# Editing a minibinder against a bacterial DUF3800 protein

An arginine stands out at this site on the target, a bacterial DUF3800 domain-containing protein. It projects from a helix, next to a stretch of leucine, phenylalanine and tyrosine side chains, and a 63-residue minibinder lays its first helix across both. All structures and effects described here come from computation, and none has been measured experimentally.

Target sequence: MWYLYLDESGDLGFDFVNKKPSRFFTISILALSSQSANKQLINAVKKTLKRKLNRKKNKKRFIHELKGSSTALEVKKYFYDQVKNIKFGIYSITLNKKRVFEQLTKEKDRVYNFIAKQVLDAIPFEKADETRIELIVDKSKGKMGARGFNEYIKKQLGARINPKTPLDIYHWDSQNTHGLQASDLFCWGIFQKYERRKEDWYKIYKDKTNFESLYLA

Starting binder: MTPEERMEFYKDELVNLFMIAVNKGEDMDPEGGERLIAEFLRETPGATEEEARRALRELFGNL

In silico complex, binder last:
């Protein structure tokens, strides 16, 4: 059984003159091929929140969510030490937005769907003993609406996946989904490597990056 | 899928073909474009070749 947690970092803004969009846009998928690995990952997020962010003397300001952009490196290390020996992989594509063809800057949803599909194509689904795939996406980040993205991904992956293998796509709230919170940490680390040339967090987990590509280098 | 959904999917496939080529520093594969047009027309009763080619021009211009 596959558990896939998709996240994005940066934006798909292309108005570099009047606004301050990111130069890069990263899609990453945190992929676990067993229920046991998924449970251990979820428990690591919960323990990190409890032990590092919501200690007894901090309970008046409860932190509901582990986020890459607001979590200190030491807390990220505490999280990673709990999961470094779990079987999982990180698959990512980062888009160089300044190289995107001008006409396609009006087609943000198609650019998003393309990058997501390319990341999913790098995941070795056909090697799993489990016959089910769960793709989990933060519901606040659906682009063409959840249905448009779902239909596109299901049709595009259908040729690779056994027709009897269920592919379920869930749009869940990241505050209530610990796997999405873990994915956010890794996605942010990859994004920071490209956008800011900061690798302090990325270097810790890079052995888990099974696929990483820069699109339109 | 409705004809409208078929058109949106076809446009997505055109963008995929284009992005793959540009990433390689190449022009879009003309045979790939023709295959996508043929597939769209086969799968979308009532669709015309002009509609398919107009979508291509709207996405990429005349290049």
């Amino acid at each position: 059984m596959w558990y896939l947690y998709l996240d994005e970092s940066g934006d798909l803004g292309f108005d570099f003159v009047n606004k301050k969009p990111s130069r890069f846009f990263t899609i990453s998928i945190l992929a676990l091929s067993s229920q046991s690995a998924n449970k251990q990952l979820i428990n690591a997020v919960k323990k990190t929140l409890k032990r590092k962010l919501n200690r007894k003397k901090n309970k008046k300001r409860f932190i509901h969510e582990l986020k890459g952009s607001s979590t200190a490196l030491e807390v990220k290390k505490y999280f990673y030490d709990q999961v470094k020996n779990i079987k999982f992989g990180i698959y990512s594509i980062t888009l160089n937005k300044k190289r995107v063809f001008e006409q396609l800057t009006k087609e943000k949803d198609r650019v998003y769907n393309f990058i997501a599909k390319q990341v999913l194509d790098a995941i070795p689904f056909e090697k799993a003993d489990e016959t089910r795939i769960e793709l989990i996406v933060d519901k606040s980040k659906g682009k063409m609406g959840a249905r448009g993205f779902n239909e596109y991904i299901k049709k595009q992956l259908g040729a690779r996946i056994n027709p009897k293998t269920p592919l379920d796509i869930y749009h869940w709230d990241s505050q209530n989904t610990h796997g999405l919170q873990a994915s956010d940490l890794f996605c942010w680390g990859i994004f920071q490597k490209y956008e800011r040339r900061k690798e302090d967090w990325y270097k810790i987990y890079k052995d888990k990056t099974n696929f990483e590509s820069l699109y339109l280098a | 899928m409705t004809p409208e959904e078929r058109m949106e999917f076809y446009k997505d496939e055109l963008v995929n073909l284009f992005m793959i080529a540009v990433n390689k520093g190449e022009d879009m594969d003309p045979e790939g474009g023709e295959r996508l047009i043929a597939e769209f027309l086969r799968e979308t009763p009532g669709a015309t070749e002009e509609e398919a080619r107009r979508a291509l021009r709207e996405l990429f211009g005349n290049l």

The arginine is target Arg110, which forms salt bridges with binder Glu8 and Asp12. Further along helix 1, binder Val15, Phe18, Met19 and Ile20 cover a patch that includes target Phe101, Leu104 and Phe114. Helix 3 contributes Leu59 and Phe60. Each variant is compared with the parent, meaning the best design so far, and every edit is to the binder.

## Leu59Tyr

Leu59 rests against target Glu107. With tyrosine there, the variant scores below the parent and is dropped. Tyr59 hydrogen bonds to Glu107 and reaches target Leu104, while binder Phe9 loses target Gln156. The local contacts look richer, so they don't explain the decline.

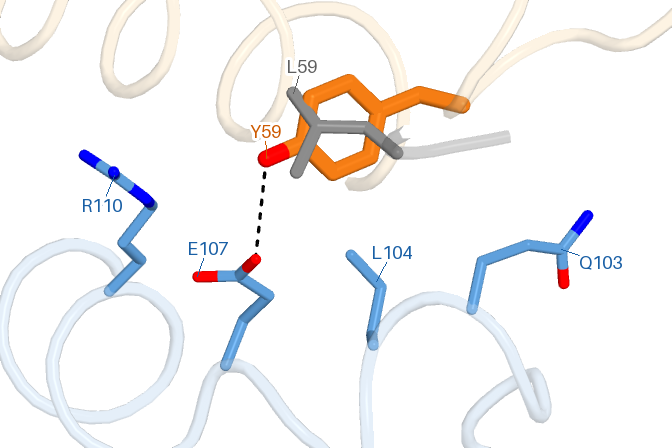
Leu59Tyr near target Leu104 and Glu107, with the old side chain gray, the new one orange and target residues blue. In every panel, a dashed line is a polar contact in that particular model; the text counts only contacts that most of the models share.

## Asp12Gly + Glu43Gln + Phe60Trp

Asp12 pairs with target Arg110 and touches Tyr152, Glu43 in helix 2 grazes target Lys155, and Phe60 sits on target Leu104. Together the edits are expected to reduce affinity greatly, and the parent stays. None of the new residues holds a steady contact, and the binder shifts. Losing the salt bridge is a plausible cause, though this variant cannot separate the edits.

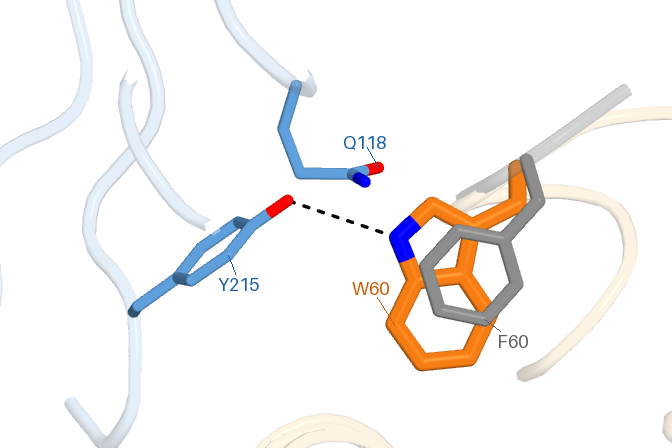
Phe60Trp with target Gln118 and Tyr215, the old binder superimposed on the new pose.

## Glu13Gln

Glu13, on helix 1, only brushes target Gln156. Its neutral counterpart is computed to be favorable, and this variant becomes the parent. Gln13 has no steady partner here, but binder Leu63 gains target Phe101, while Phe9 loses Gln156. Removing the charge may help the binder settle, although no direct contact accounts for the gain.

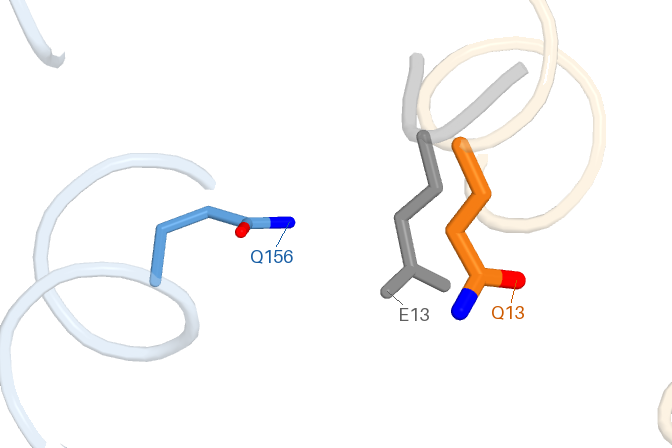
Glu13Gln beside target Gln156.

## Lys11Trp + Leu59Ile + Leu63Val

Lys11 of helix 1 lies against target Arg110 despite their like charges. Leu59 meets target Glu107, and the terminal Leu63 meets Phe101. The combination ranks lower and is set aside. Trp11 keeps the Arg110 contact, but Ile59 only skims the target and Val63 lets go. Lost packing may outweigh any relief of repulsion.

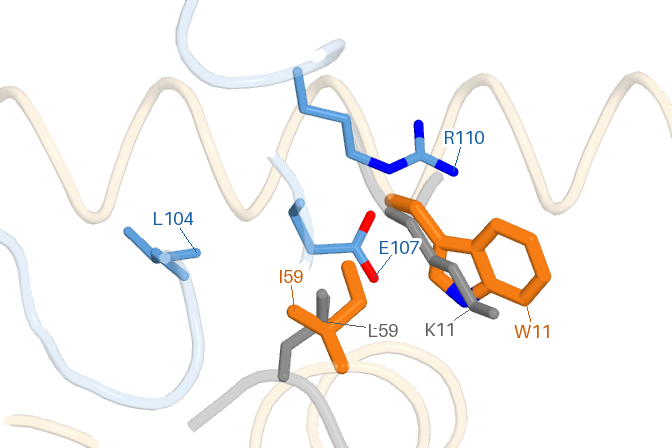
Leu59Ile and Lys11Trp with target Leu104, Glu107 and Arg110.

## Asn23Arg

Late in helix 1, Asn23 leans on target Tyr215 and hydrogen bonds to the backbone of Leu216. The arginine variant is predicted to bind far more weakly, so Asn23 stays. Arg23 still touches Tyr215 but bonds to target Ser213 instead, and binder Phe60 leaves Leu104. The short amide probably suits the distance to that backbone better.

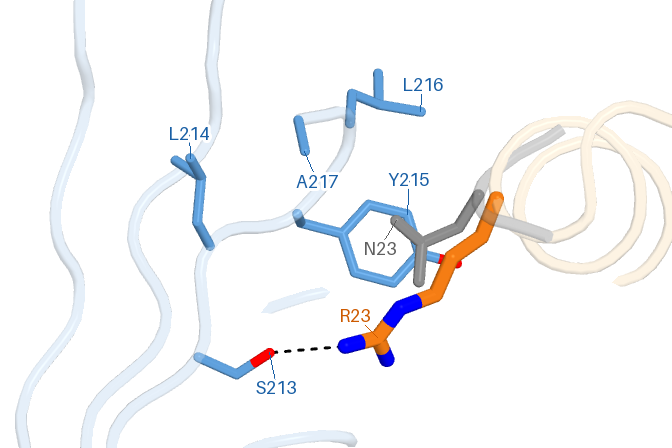
Asn23Arg alongside target Ser213, Tyr215 and Leu216.

## Phe18Ser

The ring of Phe18 covers target Phe101 and Leu104. Serine is computed to be unfavorable, leaving the parent unchanged. Ser18 hardly reaches Leu104 and misses Phe101, so the likely cost is lost hydrophobic contact.

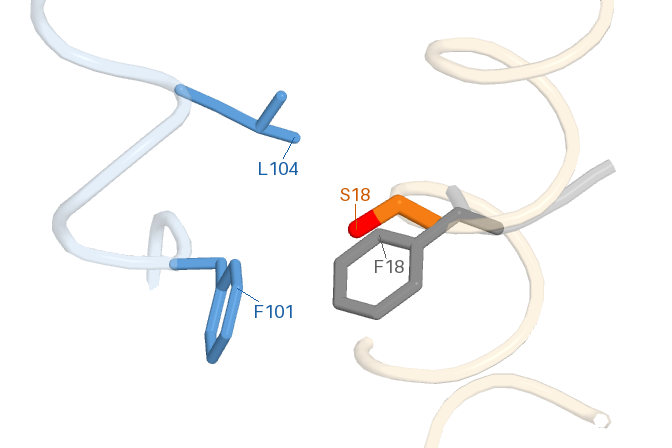
Phe18Ser with target Phe101 and Leu104.

## Asp12Arg

This edit reverses the charge of Asp12, the partner of target Arg110 and neighbor of Tyr152. The variant scores far below the parent and is discarded. It cannot be placed reliably on the target, so its contacts are unknown. Trading a salt bridge for two adjacent positive charges is a reasonable explanation.

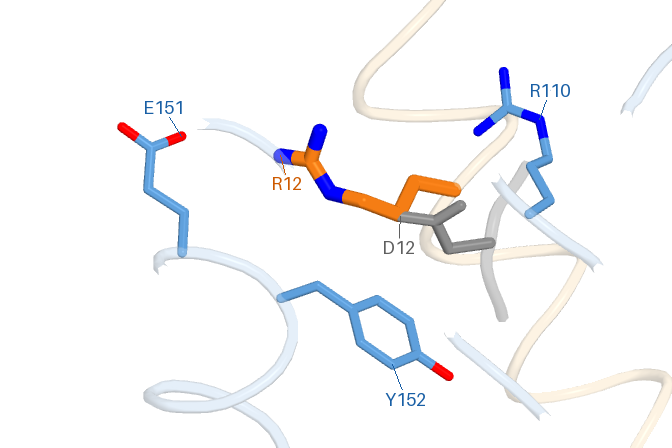
Asp12Arg overlaid on the parent's pose, near target Arg110, Glu151 and Tyr152.

## Asp12Ser

Here the same aspartate, facing target Arg110 and Tyr152, becomes a small, neutral, polar residue. A large loss of affinity is predicted, and Asp12 is retained. Again no dependable pose emerges. Since serine adds neither bulk nor positive charge, the carboxylate itself appears to matter, which also fits the glycine and arginine variants.

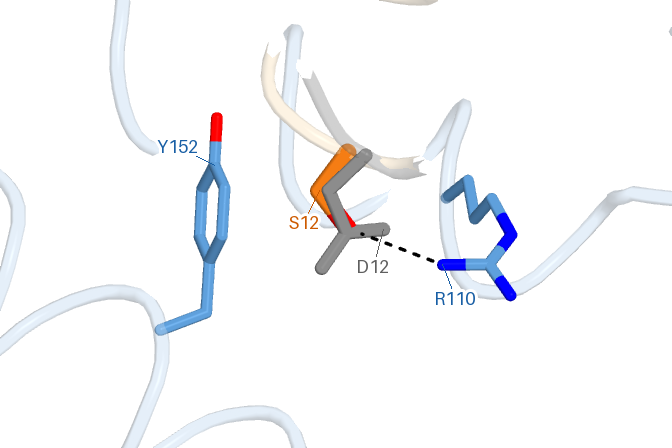
Asp12Ser with target Arg110 and Tyr152.

## Leu59Phe

Phenylalanine replaces the leucine that contacts target Glu107. This variant ranks much lower and is not kept. Phe59 touches both Glu107 and Arg110, so lost contact is not the reason. Taken with tyrosine, the result suggests that a ring fits poorly beside these charged target residues.

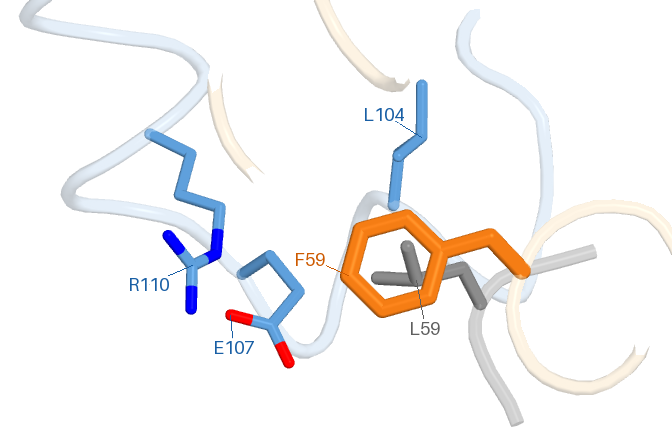
Leu59Phe among target Leu104, Glu107 and Arg110.

## Asn23Phe + Leu59Phe + Phe60Tyr

In the parent, Asn23 bonds to the target's Leu216 backbone, while Leu59 and Phe60 meet target Glu107 and Leu104. Predicted binding is much weaker with these edits, and none is adopted. Phe23 makes broad hydrophobic contact, including target Leu95, Val111 and Phe114, but gives up the hydrogen bond. Tyr60 disengages, and binder Glu8 and Lys11 lose contacts with Arg110. Filling one end of the site may unseat the other, although Leu59Phe is already costly alone.

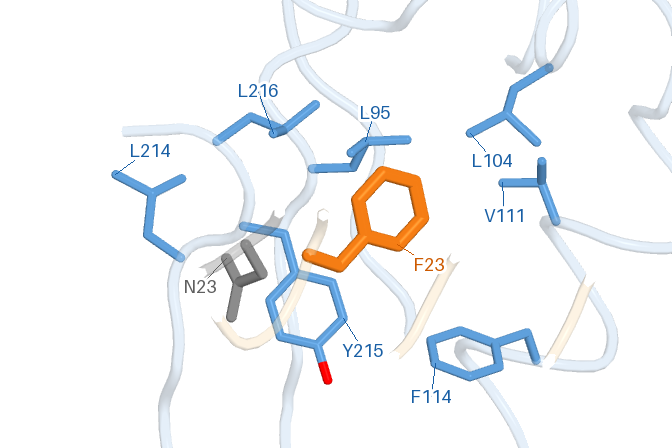
Asn23Phe amid target Leu95, Val111, Phe114, Tyr215 and Leu216.

## Phe9Ser + Asn16His + Leu59Val

On helix 1, Phe9 lies along target Lys155, and Asn16 touches target Phe114 and hydrogen bonds to Tyr152. Leu59 meets Glu107. The set is computed to be strongly unfavorable, so the parent stands. Ser9 bonds to Lys155 and His16 keeps the Tyr152 bond, but Val59 makes only glancing contact and binder Leu63 leaves Phe101. The polar contacts seemingly cannot offset the reduced packing.

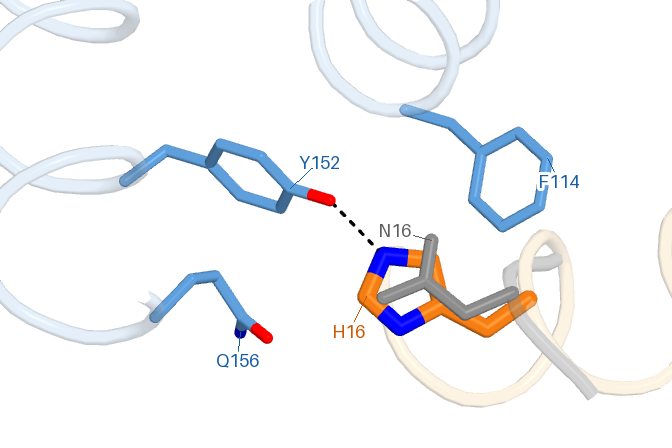
Asn16His with target Phe114, Tyr152 and Gln156.

## Glu8Ile + Phe9His + Phe60Trp

Glu8 holds target Arg110 through a salt bridge and a backbone hydrogen bond, while Phe9 and Phe60 contact target Lys155 and Leu104. The variant scores far below the parent and goes no further. Ile8 keeps only the backbone bond, His9 stays on Lys155, and Trp60 merely grazes target Gln103. Either the missing salt bridge or the lost Leu104 contact could contribute.

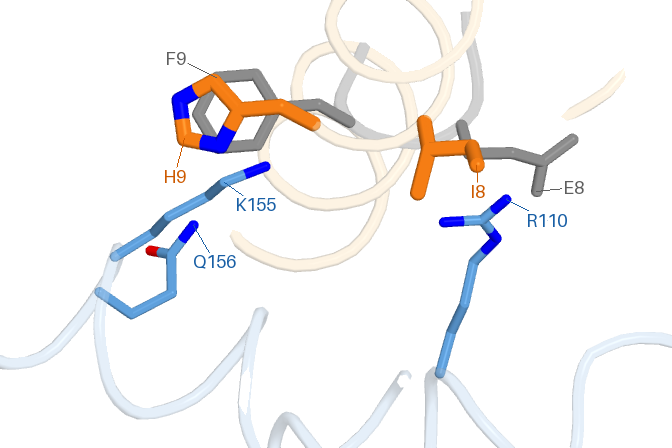
Phe9His and Glu8Ile near target Arg110, Lys155 and Gln156.

## Arg6Val + Phe18Ser + Leu63Ala

Arg6, early in helix 1, puts a positive charge near target Lys155. Phe18 covers target Phe101 and Leu104, and Leu63 also touches Phe101. This variant is predicted to bind more tightly, and all three edits pass into the parent.

Val6 and Ala63 make no steady contact, while Ser18 now rests on Leu104. Elsewhere, binder Gln13 bonds to target Gln156, and Asn16 and Asn23 add packing against Tyr152 and Leu216, respectively. Because Phe18Ser alone is unfavorable, the benefit presumably comes from the other edits or from the combination. Relief of repulsion at Lys155 is plausible, but no variant isolates it.

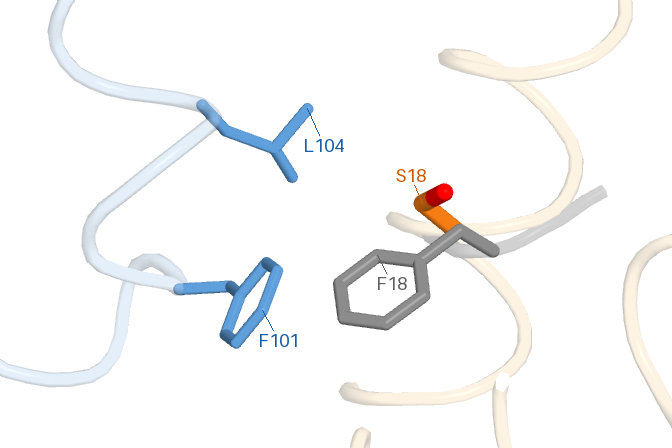
Phe18Ser next to target Phe101 and Leu104.

## Asn16Tyr

Asn16 now nestles against target Phe114 and Tyr152, hydrogen bonding to the latter. Tyrosine is expected to reduce affinity and is not carried forward. Tyr16 keeps Phe114 but loses Tyr152 entirely, probably because it is too long to reproduce the amide's bond.

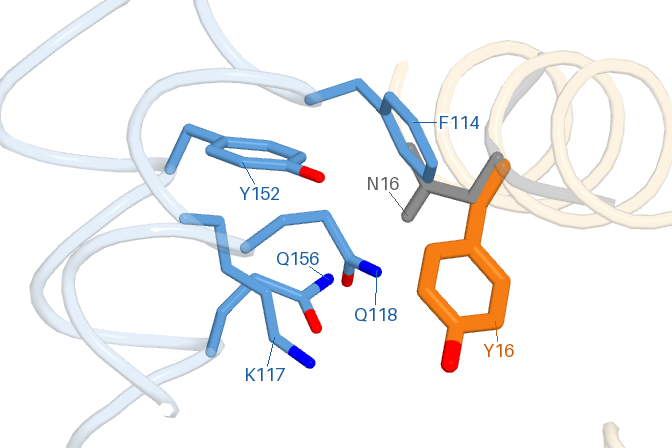
Asn16Tyr with target Phe114, Lys117, Gln118 and Tyr152.

## Ile20Met + Met28Tyr + Leu59Phe

Ile20 contacts target Phe114, Met28 in the loop after helix 1 contacts Phe101, and Leu59 contacts Glu107. The result ranks far lower, and the parent is kept. Each new residue retains its partner and Phe59 adds target Leu104, but binder Phe60 loses Leu104 and Asn16 loses its packing on Tyr152. Leu59Phe is a likely contributor given its effect alone, while the other edits remain unresolved.

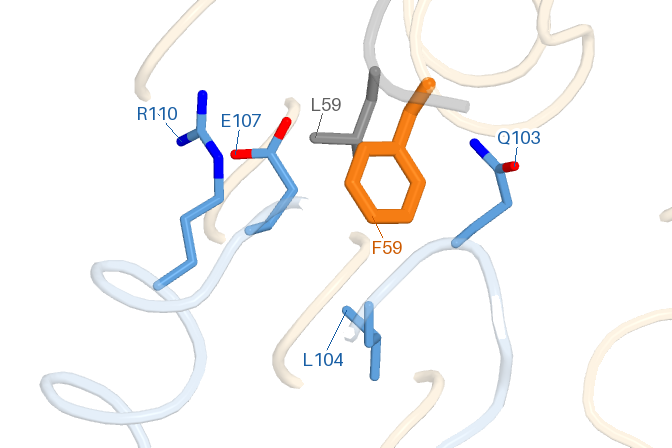
Leu59Phe beside target Gln103, Leu104, Glu107 and Arg110.

## The resulting design and what the target wants

The best design overall is Arg6Val + Glu13Gln + Phe18Ser + Leu63Ala. It ranks far higher than the start, and its interface is predicted with confidence.

Final binder: MTPEEVMEFYKDQLVNLSMIAVNKGEDMDPEGGERLIAEFLRETPGATEEEARRALRELFGNA

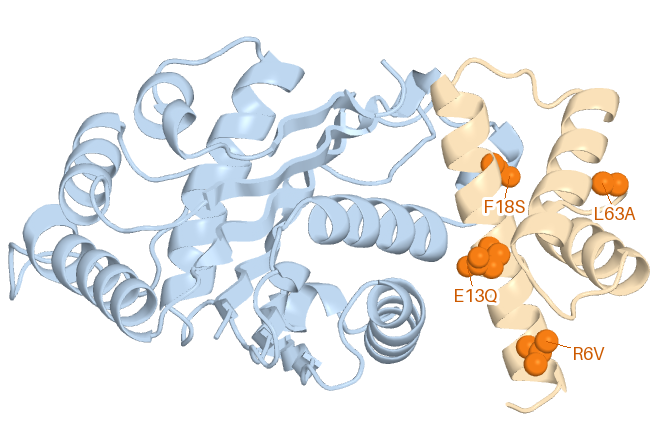
The whole final complex, with the target pale blue, the binder pale orange and side chains that differ from the start as orange spheres.

The predictions favor acidic side chains facing target Arg110. The evidence is clearest for binder Asp12, since Glu8 is edited only alongside other positions. They also favor short amides at binder positions 16 and 23, which bond to target Tyr152 and the Leu216 backbone. Binder Val15, Met19, Ile20 and Val22 supply hydrophobic cover for target Leu104, Val111, Phe114, Tyr215 and Leu216, though none is tested alone.

On helix 3, the predictions prefer leucine at 59 and, less certainly, phenylalanine at 60. At the edge, neutral glutamine is favored over glutamate at 13, and keeping positive charge away from target Lys155 may help. Serine at 18 is favored only in combination with the edits at 6 and 63.

The changes to avoid, by these predictions, are removing the Asp12 carboxylate, placing a ring at 59, and exchanging either interface asparagine for a bulky residue, even when the replacement touches more of the target.